# Substitutions in a minibinder against a metal-sulfur cluster assembly factor

The target was a metal-sulfur cluster assembly factor from Chloroflexota, possibly one domain of it.

Target sequence: MHPGRRSNVHLQHSQTYHWRSLMMNLEPPMPPSDQTKQNPEPKSNRPKWEVEDTHPELVEEILKALRTVIDPEIGLDIIALGLIRNIQVTDEGANVVMILTTPFCPYGPALLEMARQKVEQVVGKPTTIELGTEIWDRSMMEDDAMAMWGLY

Starting minibinder: SSRRERRRRRRRKRQIFEIYKQYIDRMAASEGLEEAGEYYLDQMYELVENDDLSYDELMEELQKIYMEFLKDFKRRLRRRRRRRRRRRRR

Backbone model:
Amino acid sequence: MHPGRRSNVHLQHSQTYHWRSLMMNLEPPMPPSDQTKQNPEPKSNRPKWEVEDTHPELVEEILKALRTVIDPEIGLDIIALGLIRNIQVTDEGANVVMILTTPFCPYGPALLEMARQKVEQVVGKPTTIELGTEIWDRSMMEDDAMAMWGLY
Amino acid sequence: SSRRERRRRRRRKRQIFEIYKQYIDRMAASEGLEEAGEYYLDQMYELVENDDLSYDELMEELQKIYMEFLKDFKRRLRRRRRRRRRRRRR
């Protein structure tokens, strides 16, 4: 029997939290370079979330929070990429359904956790997240993001 | 109370474990390698049970184990592709 105990390691937590900085880019997504200044809101291609019907008052703040979560592989926020497929809020909690652009993303689980935290912070209730079954496609991106990404 | 705080901390740690488990299980199943993540999930579970780790420390350690899983998983897929090419040429 090998002693598998790792519980006695005293960690200095102030020096070890790099994962947050990778996901917490505070700059808003840049509009595509060929974008005109005609409409400040990009056209969304995401599905309607359940929370939009039941708690419309939370939607704007949820969107603001989730736009701070950046996919480090692509450099766009998860709302622009269309990764949030549903959000349900009930009296007992919230549930988020999210997908990723590729199954082999090195920060996939961390990205899911950051999205969960952002929704939880807005809703103020225990929040779960699950990996959706849809396969991500570029048509799920907001129109402005899709046009920019498609040129490169 | 500190008892309520410990319960919340345990719940959060279990939630993050379930995220890694969902992701790893789904990735392995998509390639027909359902047991590929078992070793790594066992290590992750031991970390979740470690009361000495803060949430952020747990996240960092889970991410390290996940990266090891990815390397191993990609290596398995490359070996499988080479075996399939050799079988077709015979």
């Amino acid at each position: 029997m090998h002693p598998g105990r790792r519980s006695n390691v005293h960690l200095q937590h102030s020096q070890t939290y790099h994962w947050r900085s990778l996901m917490m880019n505070l700059e808003p997504p840049m509009p595509p370079s060929d974008q005109t200044k005609q409409n400040p809101e990009p056209k969304s291609n995401r599905p309607k979330w359940e929370v939009e019907d039941t708690h419309p008052e939370l939607v704007e703040e949820i969107l603001k929070a989730l736009r701070t979560v950046i996919d480090p592989e692509i450099g766009l926020d998860i709302i622009a990429l269309g990764l949030i497929r549903n959000i349900q809020v009930t009296d007992e909690g919230a549930n988020v359904v999210m997908i990723l652009t590729t199954p082999f993303c090195p920060y996939g689980p961390a990205l899911l956790e950051m999205a969960r935290q952002k929704v939880e912070q807005v809703v103020g209730k225990p929040t779960t997240i699950e990996l959706g079954t849809e396969i991500w496609d570029r048509s799920m991106m907001e129109d402005d993001a899709m046009a920019m990404w498609g040129l490169y | 109370s500190s008892r309520r705080e410990r319960r919340r901390r345990r719940r959060r740690k279990r939630q993050i474990f379930e995220i890694y488990k969902q992701y790893i299980d789904r990735m392995a199943a998509s390639e027909g390698l359902e047991e590929a993540g078992e070793y790594y999930l066992d290590q992750m579970y031991e970390l979740v049970e470690n009361d000495d780790l803060s949430y952020d420390e747990l996240m960092e350690e889970l991410q390290k184990i996940y990266m090891e899983f990815l390397k191993d998983f990609k290596r398995r897929l490359r070996r499988r592709r080479r075996r399939r090419r050799r079988r077709r040429r015979r």

All structures and binding outcomes described here were predicted by computer rather than measured.

## Step 1: p.Tyr20Ile and p.Arg26Glu

Together, p.Tyr20Ile and p.Arg26Glu in the binder's first helix were predicted to be strongly deleterious relative to the starting design, which remained the baseline. Tyr20 had rested against target Pro109, while Arg26 had lain along target Leu131 and hydrogen-bonded to the Gly132 backbone. Glutamate cannot donate such a bond, and isoleucine lacks tyrosine's flat face. Either could have mattered, but the variant could not be placed reliably on the target.

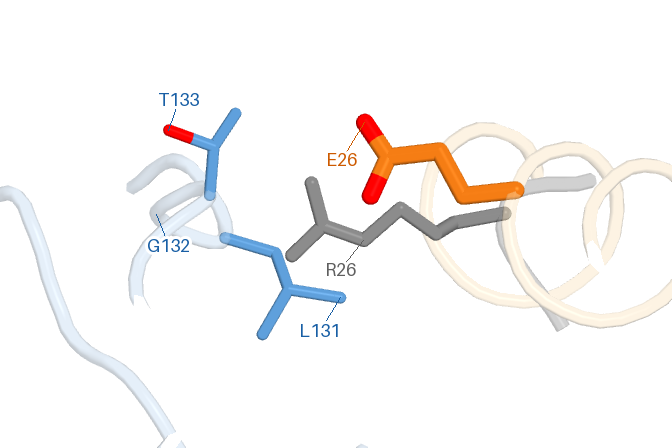
Binder p.Arg26Glu, overlaid on the earlier pose near target Leu131, Gly132 and Thr133, with the old side chain gray, the new one orange and the target blue. In every panel, a dashed line is a polar contact in that particular model; the text follows the consensus of the predictions, so the two can differ.

## Step 2: p.Tyr20Asn and p.Leu70Ile

The predicted effect of p.Tyr20Asn with p.Leu70Ile was strongly negative, and both were discarded. Asn20 still touched target Pro109, but the binder shifted, and position 70 in its third helix moved from target Pro106 to Phe104. Binder Tyr55 also lost its hydrogen bond to target Gln117. A small polar amide may cover proline's nonpolar ring less well than tyrosine does.

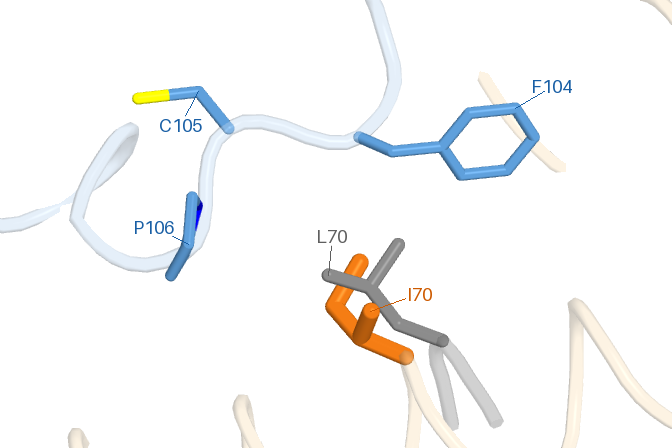
Binder p.Leu70Ile beside target Phe104, Cys105 and Pro106.

## Step 3: p.Tyr20Lys and p.Tyr66Trp

Combining p.Tyr20Lys and p.Tyr66Trp was predicted to destabilize the complex severely, so the baseline stood. Both binder tyrosines had contacted target Pro109, and Tyr66 had also met Pro106 and hydrogen-bonded to the Cys105 backbone. No trustworthy binding geometry emerged. A charge beside proline or an oversized ring could each have been responsible.

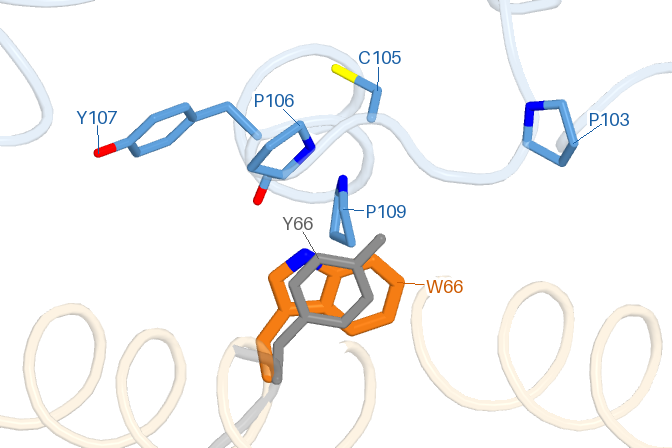
Binder p.Tyr66Trp, overlaid on the earlier pose near target Cys105, Pro106 and Pro109.

## Step 4: p.Tyr55Lys and p.Met59Phe

The third-helix substitutions p.Tyr55Lys and p.Met59Phe were predicted to be highly deleterious and were dropped. Tyr55 had leaned on Glu113 in a target helix and hydrogen-bonded to both Glu113 and Gln117, whereas lysine only grazed Gln117. Phe59 kept methionine's contacts with target Trp19 and Ala110 but lost Glu113, and the binder moved. Although lysine carries the opposite charge to Glu113, it formed no salt bridge to replace the lost contacts.

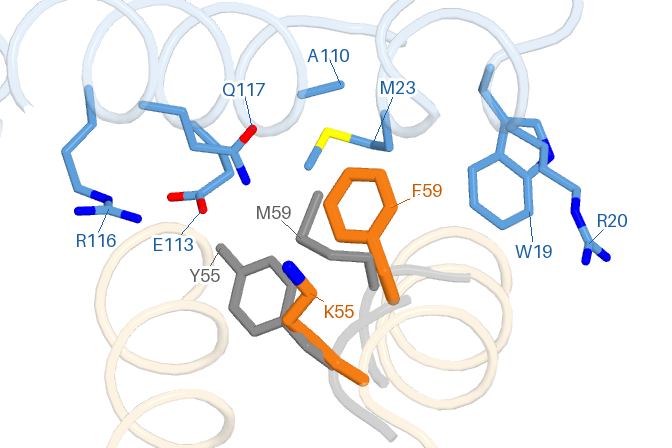
Binder p.Tyr55Lys and p.Met59Phe with target Trp19, Ala110, Glu113 and Gln117.

## Step 5: p.Tyr23Asn and p.Asp52Glu

The pair p.Tyr23Asn and p.Asp52Glu was predicted to be beneficial and became the baseline. Tyr23, in the binder's first helix, had touched target Leu100, Gly108, Pro109 and Leu131 and hydrogen-bonded to the Pro103 backbone. Asparagine retained only Pro109. Position 52, in a binder loop, had no lasting target contact before or after. Binder Tyr55 and Tyr66 also lost their hydrogen bonds to target Gln117 and Cys105, respectively. These losses did not explain the gain, although the large ring at position 23 may have been crowded.

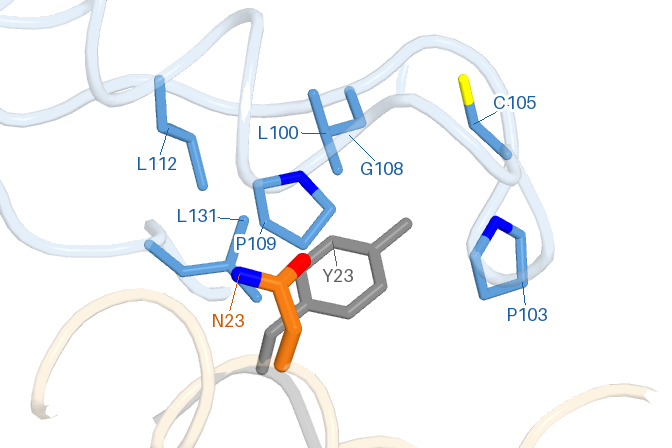
Binder p.Tyr23Asn among target Leu100, Pro103, Gly108, Pro109 and Leu131.

## Step 6: p.Gln15Leu and p.Asn23Val

Introducing p.Gln15Leu and p.Asn23Val was predicted to stabilize the complex, and both were carried into a new baseline. In the first helix, Leu15 gave up glutamine's hydrogen bonds to target Arg116 and the Thr127 backbone but stayed against Arg116, whose carbon chain can accommodate a nonpolar neighbour. Val23 touched target Pro109 as asparagine had, and binder Leu70 gained contact with target Phe104. Burying nonpolar groups in place of amides plausibly helped, though neither substitution was tested alone.

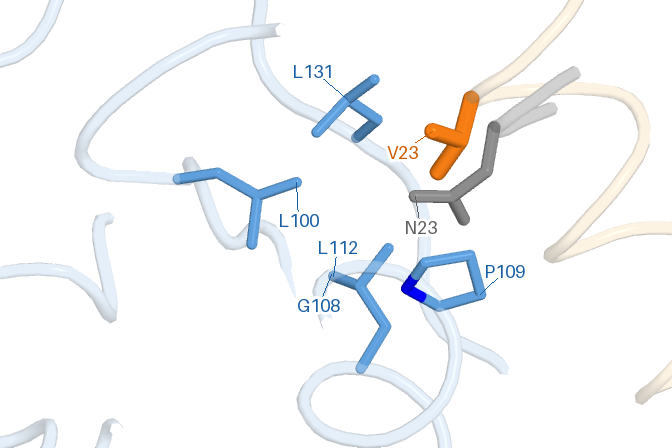
Binder p.Asn23Val near target Leu100, Pro109, Leu112 and Leu131.

## Step 7: p.Gln22Leu and p.Tyr66Ala

For p.Gln22Leu with p.Tyr66Ala, the predicted effect was strongly negative, and neither was kept. Binder Gln22 had lain against Glu130 in a target strand and hydrogen-bonded to the backbones of Ile129 and Leu131. Leucine, which has no polar group, merely brushed those two. Ala66 kept target Pro106 but no longer reached Pro109. The binder shifted, and its Tyr55 lost the hydrogen bond to target Glu113. Two anchors had probably been weakened at once.

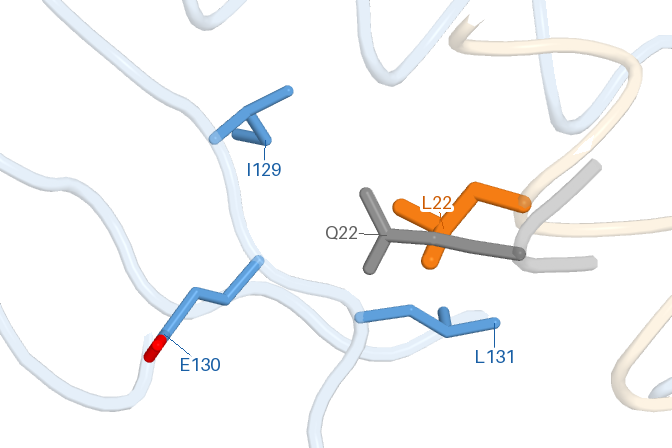
Binder p.Gln22Leu alongside target Ile129, Glu130 and Leu131.

## Step 8: p.Arg12Glu and p.Lys74Phe

The substitutions p.Arg12Glu and p.Lys74Phe were predicted to be neutral, leaving the baseline unchanged. Arg12, in the binder's first helix, had sat near the like charges of target Arg20 and Arg116. Glutamate removed that proximity but found no stable partner. Phe74, in the third helix, met target Phe104 as lysine had, while binder Leu70 and Leu77 lost touch with it. Any benefit may have been offset by those losses.

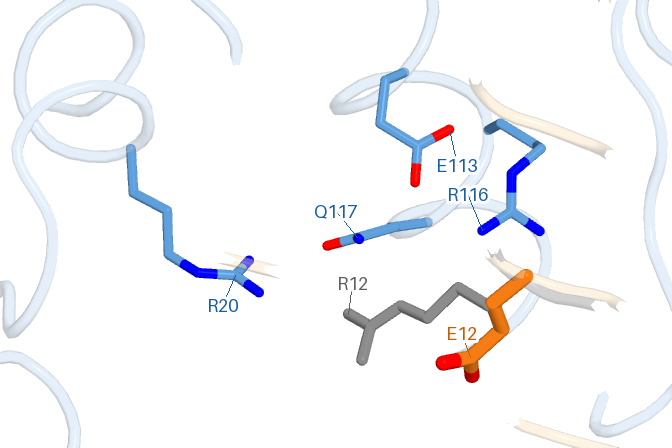
Binder p.Arg12Glu near target Arg20, Glu113, Arg116 and Gln117.

## Step 9: p.Arg12Glu and p.Asp25Glu

Pairing p.Arg12Glu with p.Asp25Glu was predicted to leave stability essentially unchanged, and the pair was not adopted. Binder Glu12 made only a glancing contact with target Arg116, and position 25, also in the first helix, made no persistent contact with either side chain. The apparent repulsion at Arg12 therefore seemed to cost little, perhaps because water screened the charges.

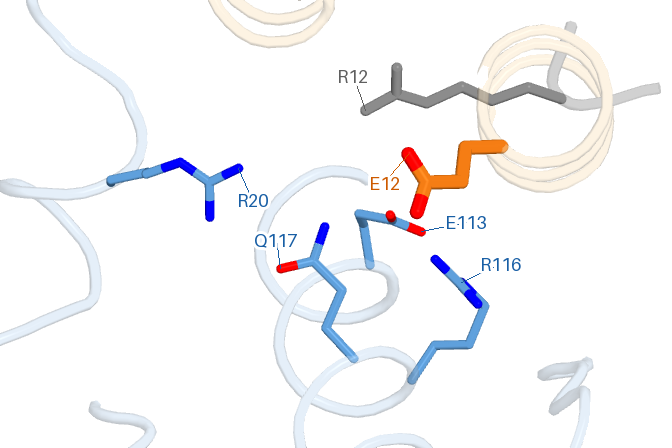
Binder p.Arg12Glu shown with target Arg20 and Arg116.

## Step 10: p.Met27Ala and p.Met59Phe

The predicted effect of p.Met27Ala plus p.Met59Phe was neutral, so the baseline was retained. Ala27, in the first helix, kept target Phe104 and added Pro103. Phe59 kept target Trp19 and Glu113 and added Ala110. Gains elsewhere came with losses, including the contacts of binder Lys74 and Leu77 with target Phe104. Since phenylalanine was tolerated here, p.Tyr55Lys became the likelier cause of the loss in step 4, although the backgrounds differed.

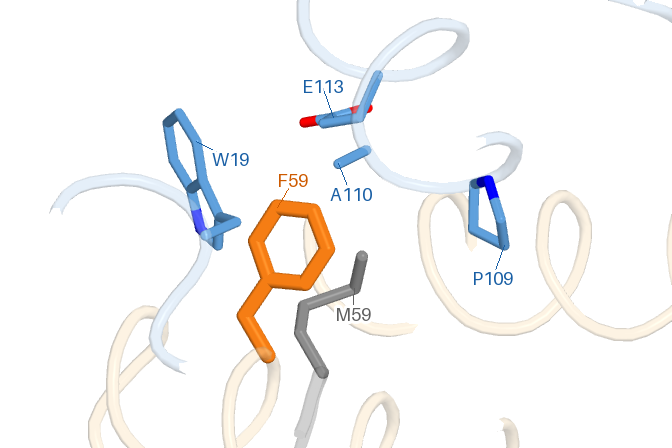
Binder p.Met59Phe with target Trp19, Pro109, Ala110 and Glu113.

## Step 11: p.Arg12Ala and p.Leu70Ile

Together, p.Arg12Ala and p.Leu70Ile were predicted to be neutral and were not carried forward. Ala12 removed the charge near the target arginines without making a contact of its own. Binder Leu70 had bridged target Phe104 and Pro106, whereas isoleucine scarcely reached Phe104. That this was tolerated pointed toward p.Tyr20Asn as the main problem in step 2, again across different baselines.

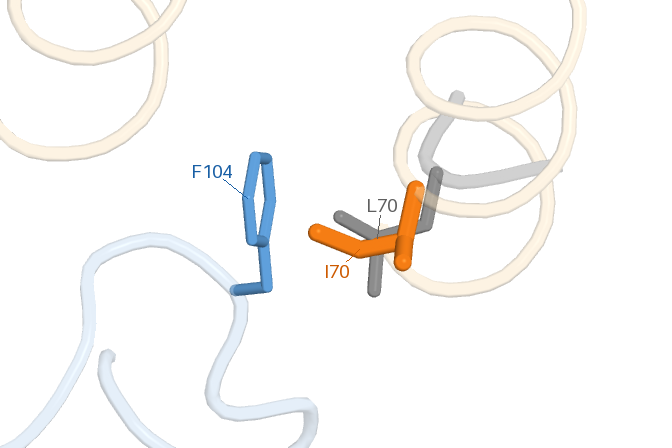
Binder p.Leu70Ile beside target Phe104, with the earlier binder overlaid on the new pose.

## Step 12: p.Glu57Leu and p.Leu70Phe

A large destabilization was predicted for p.Glu57Leu with p.Leu70Phe, and both were rejected. Glu57, in the binder's third helix, had made no regular target contact, while Leu70 had fitted against target Phe104 and Pro106. The variant's position on the target was too uncertain to interpret. A rigid ring may have crowded that loop, but an effect of Leu57 on the binder itself could not be excluded.

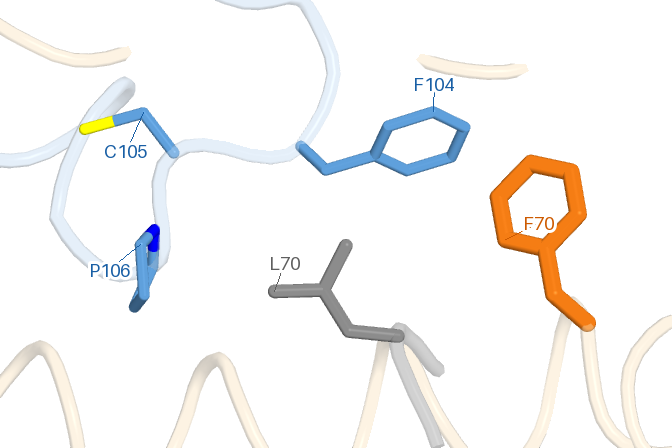
Binder p.Leu70Phe, overlaid on the earlier pose near target Phe104, Cys105 and Pro106.

## Step 13: p.Glu60Ser and p.Gln63Glu

In the third helix, p.Glu60Ser and p.Gln63Glu had a neutral predicted effect, and the baseline stayed. Glu60 had touched target Tyr17, while Gln63 had contacted target Tyr107 and hydrogen-bonded to the Pro106 backbone. Neither replacement engaged the target consistently, and glutamate lacks glutamine's hydrogen-bond donor. These contacts thus appeared to contribute little.

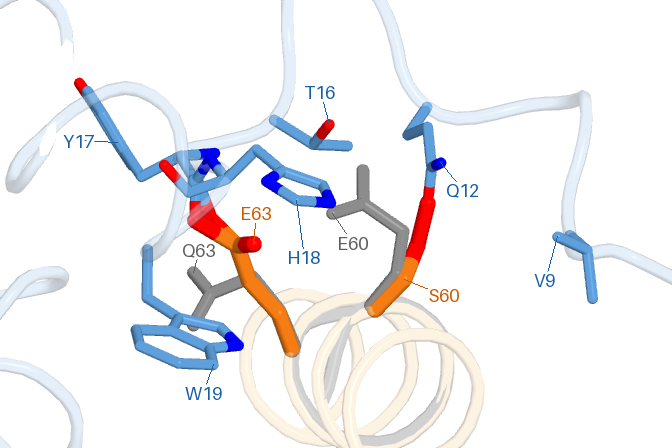
Binder p.Glu60Ser and p.Gln63Glu near target Thr16, Tyr17, His18 and Trp19, with the earlier binder overlaid on the new pose.

## Step 14: p.Tyr55Phe and p.Glu60Met

Neither gain nor loss was predicted for p.Tyr55Phe with p.Glu60Met, and the pair was set aside. Binder Phe55 still lay against target Glu113 but had no hydroxyl to bond with it, and Met60 lost contact with target Tyr17. Read alongside step 4, this suggested that the ring at position 55 mattered more than its hydrogen bond.

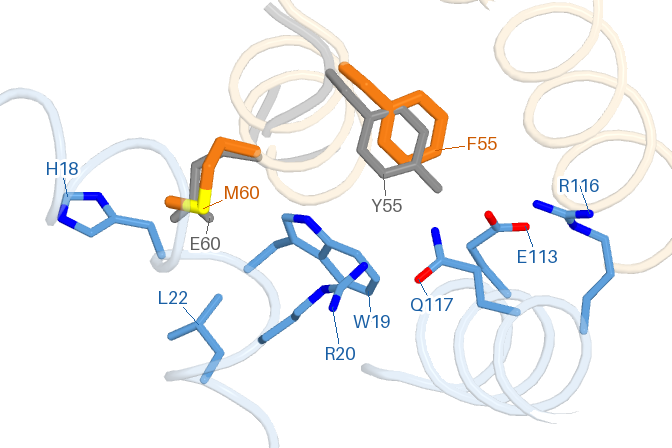
Binder p.Tyr55Phe and p.Glu60Met near target His18, Trp19, Glu113 and Gln117.

## Step 15: p.Ile16Tyr and p.Gln63Lys

The combination of p.Ile16Tyr and p.Gln63Lys was predicted to be deleterious and was not kept. Tyr16, in the first helix, contacted target Glu113 as isoleucine had. Lys63 lost the backbone bond to target Pro106 and only skimmed Tyr107. Binder Val23 also parted from target Pro109, and Met59 from target Trp19 and Glu113. Losing Gln63's contacts had been tolerated in step 13, so tyrosine's bulk or lysine's positive charge was a likelier cause.

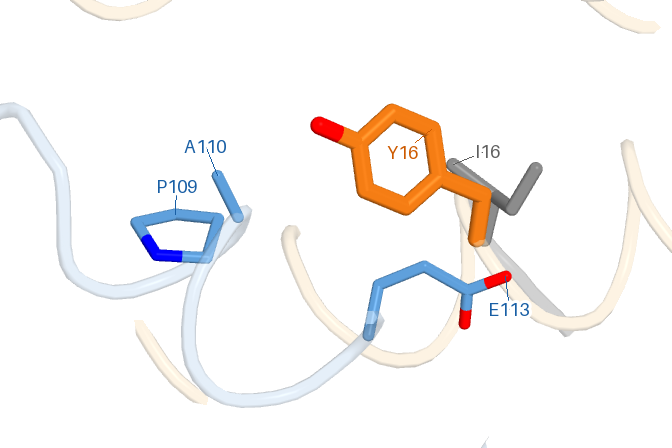
Binder p.Ile16Tyr beside target Pro109, Ala110 and Glu113.

## Step 16: p.Tyr66Asp and p.Leu70Met

With p.Tyr66Asp and p.Leu70Met, the predicted effect was strongly negative, and the baseline held. Binder Tyr66 had covered target Pro106 and Pro109, but aspartate made only marginal contact with Pro106. Met70 kept Pro106 and lost Phe104. The binder shifted, and its Gln63 lost both target contacts. A short, charged side chain was probably a poor cover for two nonpolar rings, although Met70 may have contributed.

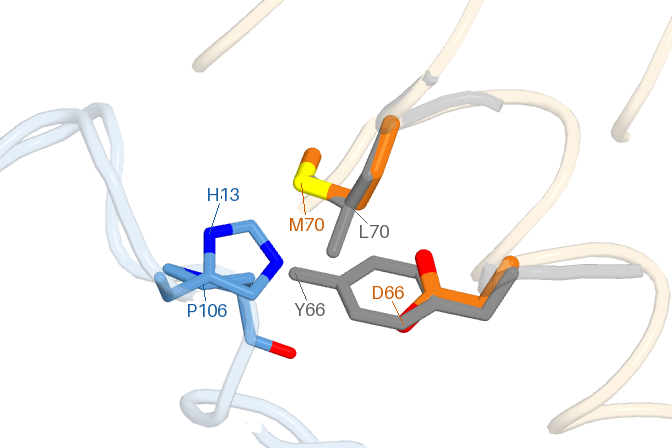
Binder p.Tyr66Asp and p.Leu70Met with target His13 and Pro106, the earlier binder overlaid on the new pose.

## The resulting design

The best design overall came from step 6 and had a confidently predicted interface. It differed from the start by p.Gln15Leu, p.Tyr23Val and p.Asp52Glu.

Final sequence: SSRRERRRRRRRKRLIFEIYKQVIDRMAASEGLEEAGEYYLDQMYELVENDELSYDELMEELQKIYMEFLKDFKRRLRRRRRRRRRRRRR

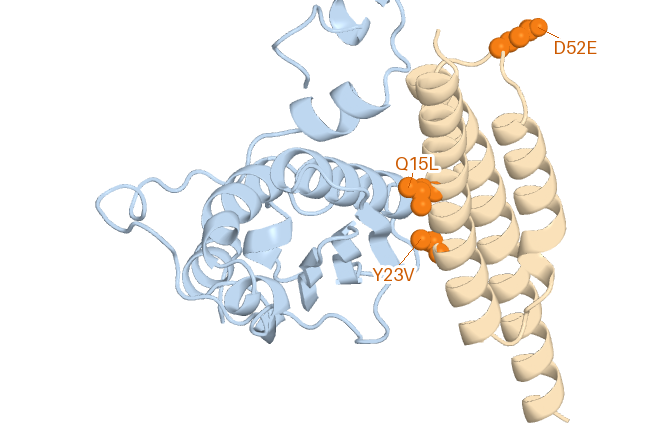
The final complex, with the target pale blue, the binder pale orange and the side chains that differ from the start as orange spheres.

## What the predictions favor for this target

The predictions favored nonpolar cover for the target's Phe104, Pro106 and Pro109, supplied by the binder's first and third helices. Tyrosine was the side chain to keep at binder positions 20 and 66, since every variant replacing either had a strongly negative predicted effect, though always alongside another substitution. Position 23 was best served by a compact valine. At position 70, leucine was retained and isoleucine could be tolerated, while phenylalanine and methionine appeared only in strongly deleterious pairs.

Along the target helix bearing Glu113 and Arg116, the favored binder residues were Leu15, Ile16, an aromatic ring at 55, and methionine or phenylalanine at 59. Binder Ile19 contacted target Pro109, Leu112, Glu113 and Ile129 but was never varied. The target backbone from Ile129 to Gly132 appeared to need hydrogen-bonding partners, supplied by binder Gln22 and Arg26.

Binder positions 12, 25, 27, 60 and 74 accepted the substitutions tried without predicted gain, as did position 63 with glutamate. The changes to avoid, by these predictions, were swapping the rings at 20, 55 or 66 for small or charged side chains, removing the hydrogen-bond donors at 22 and 26, and possibly adding bulk at 16, 66 or 70.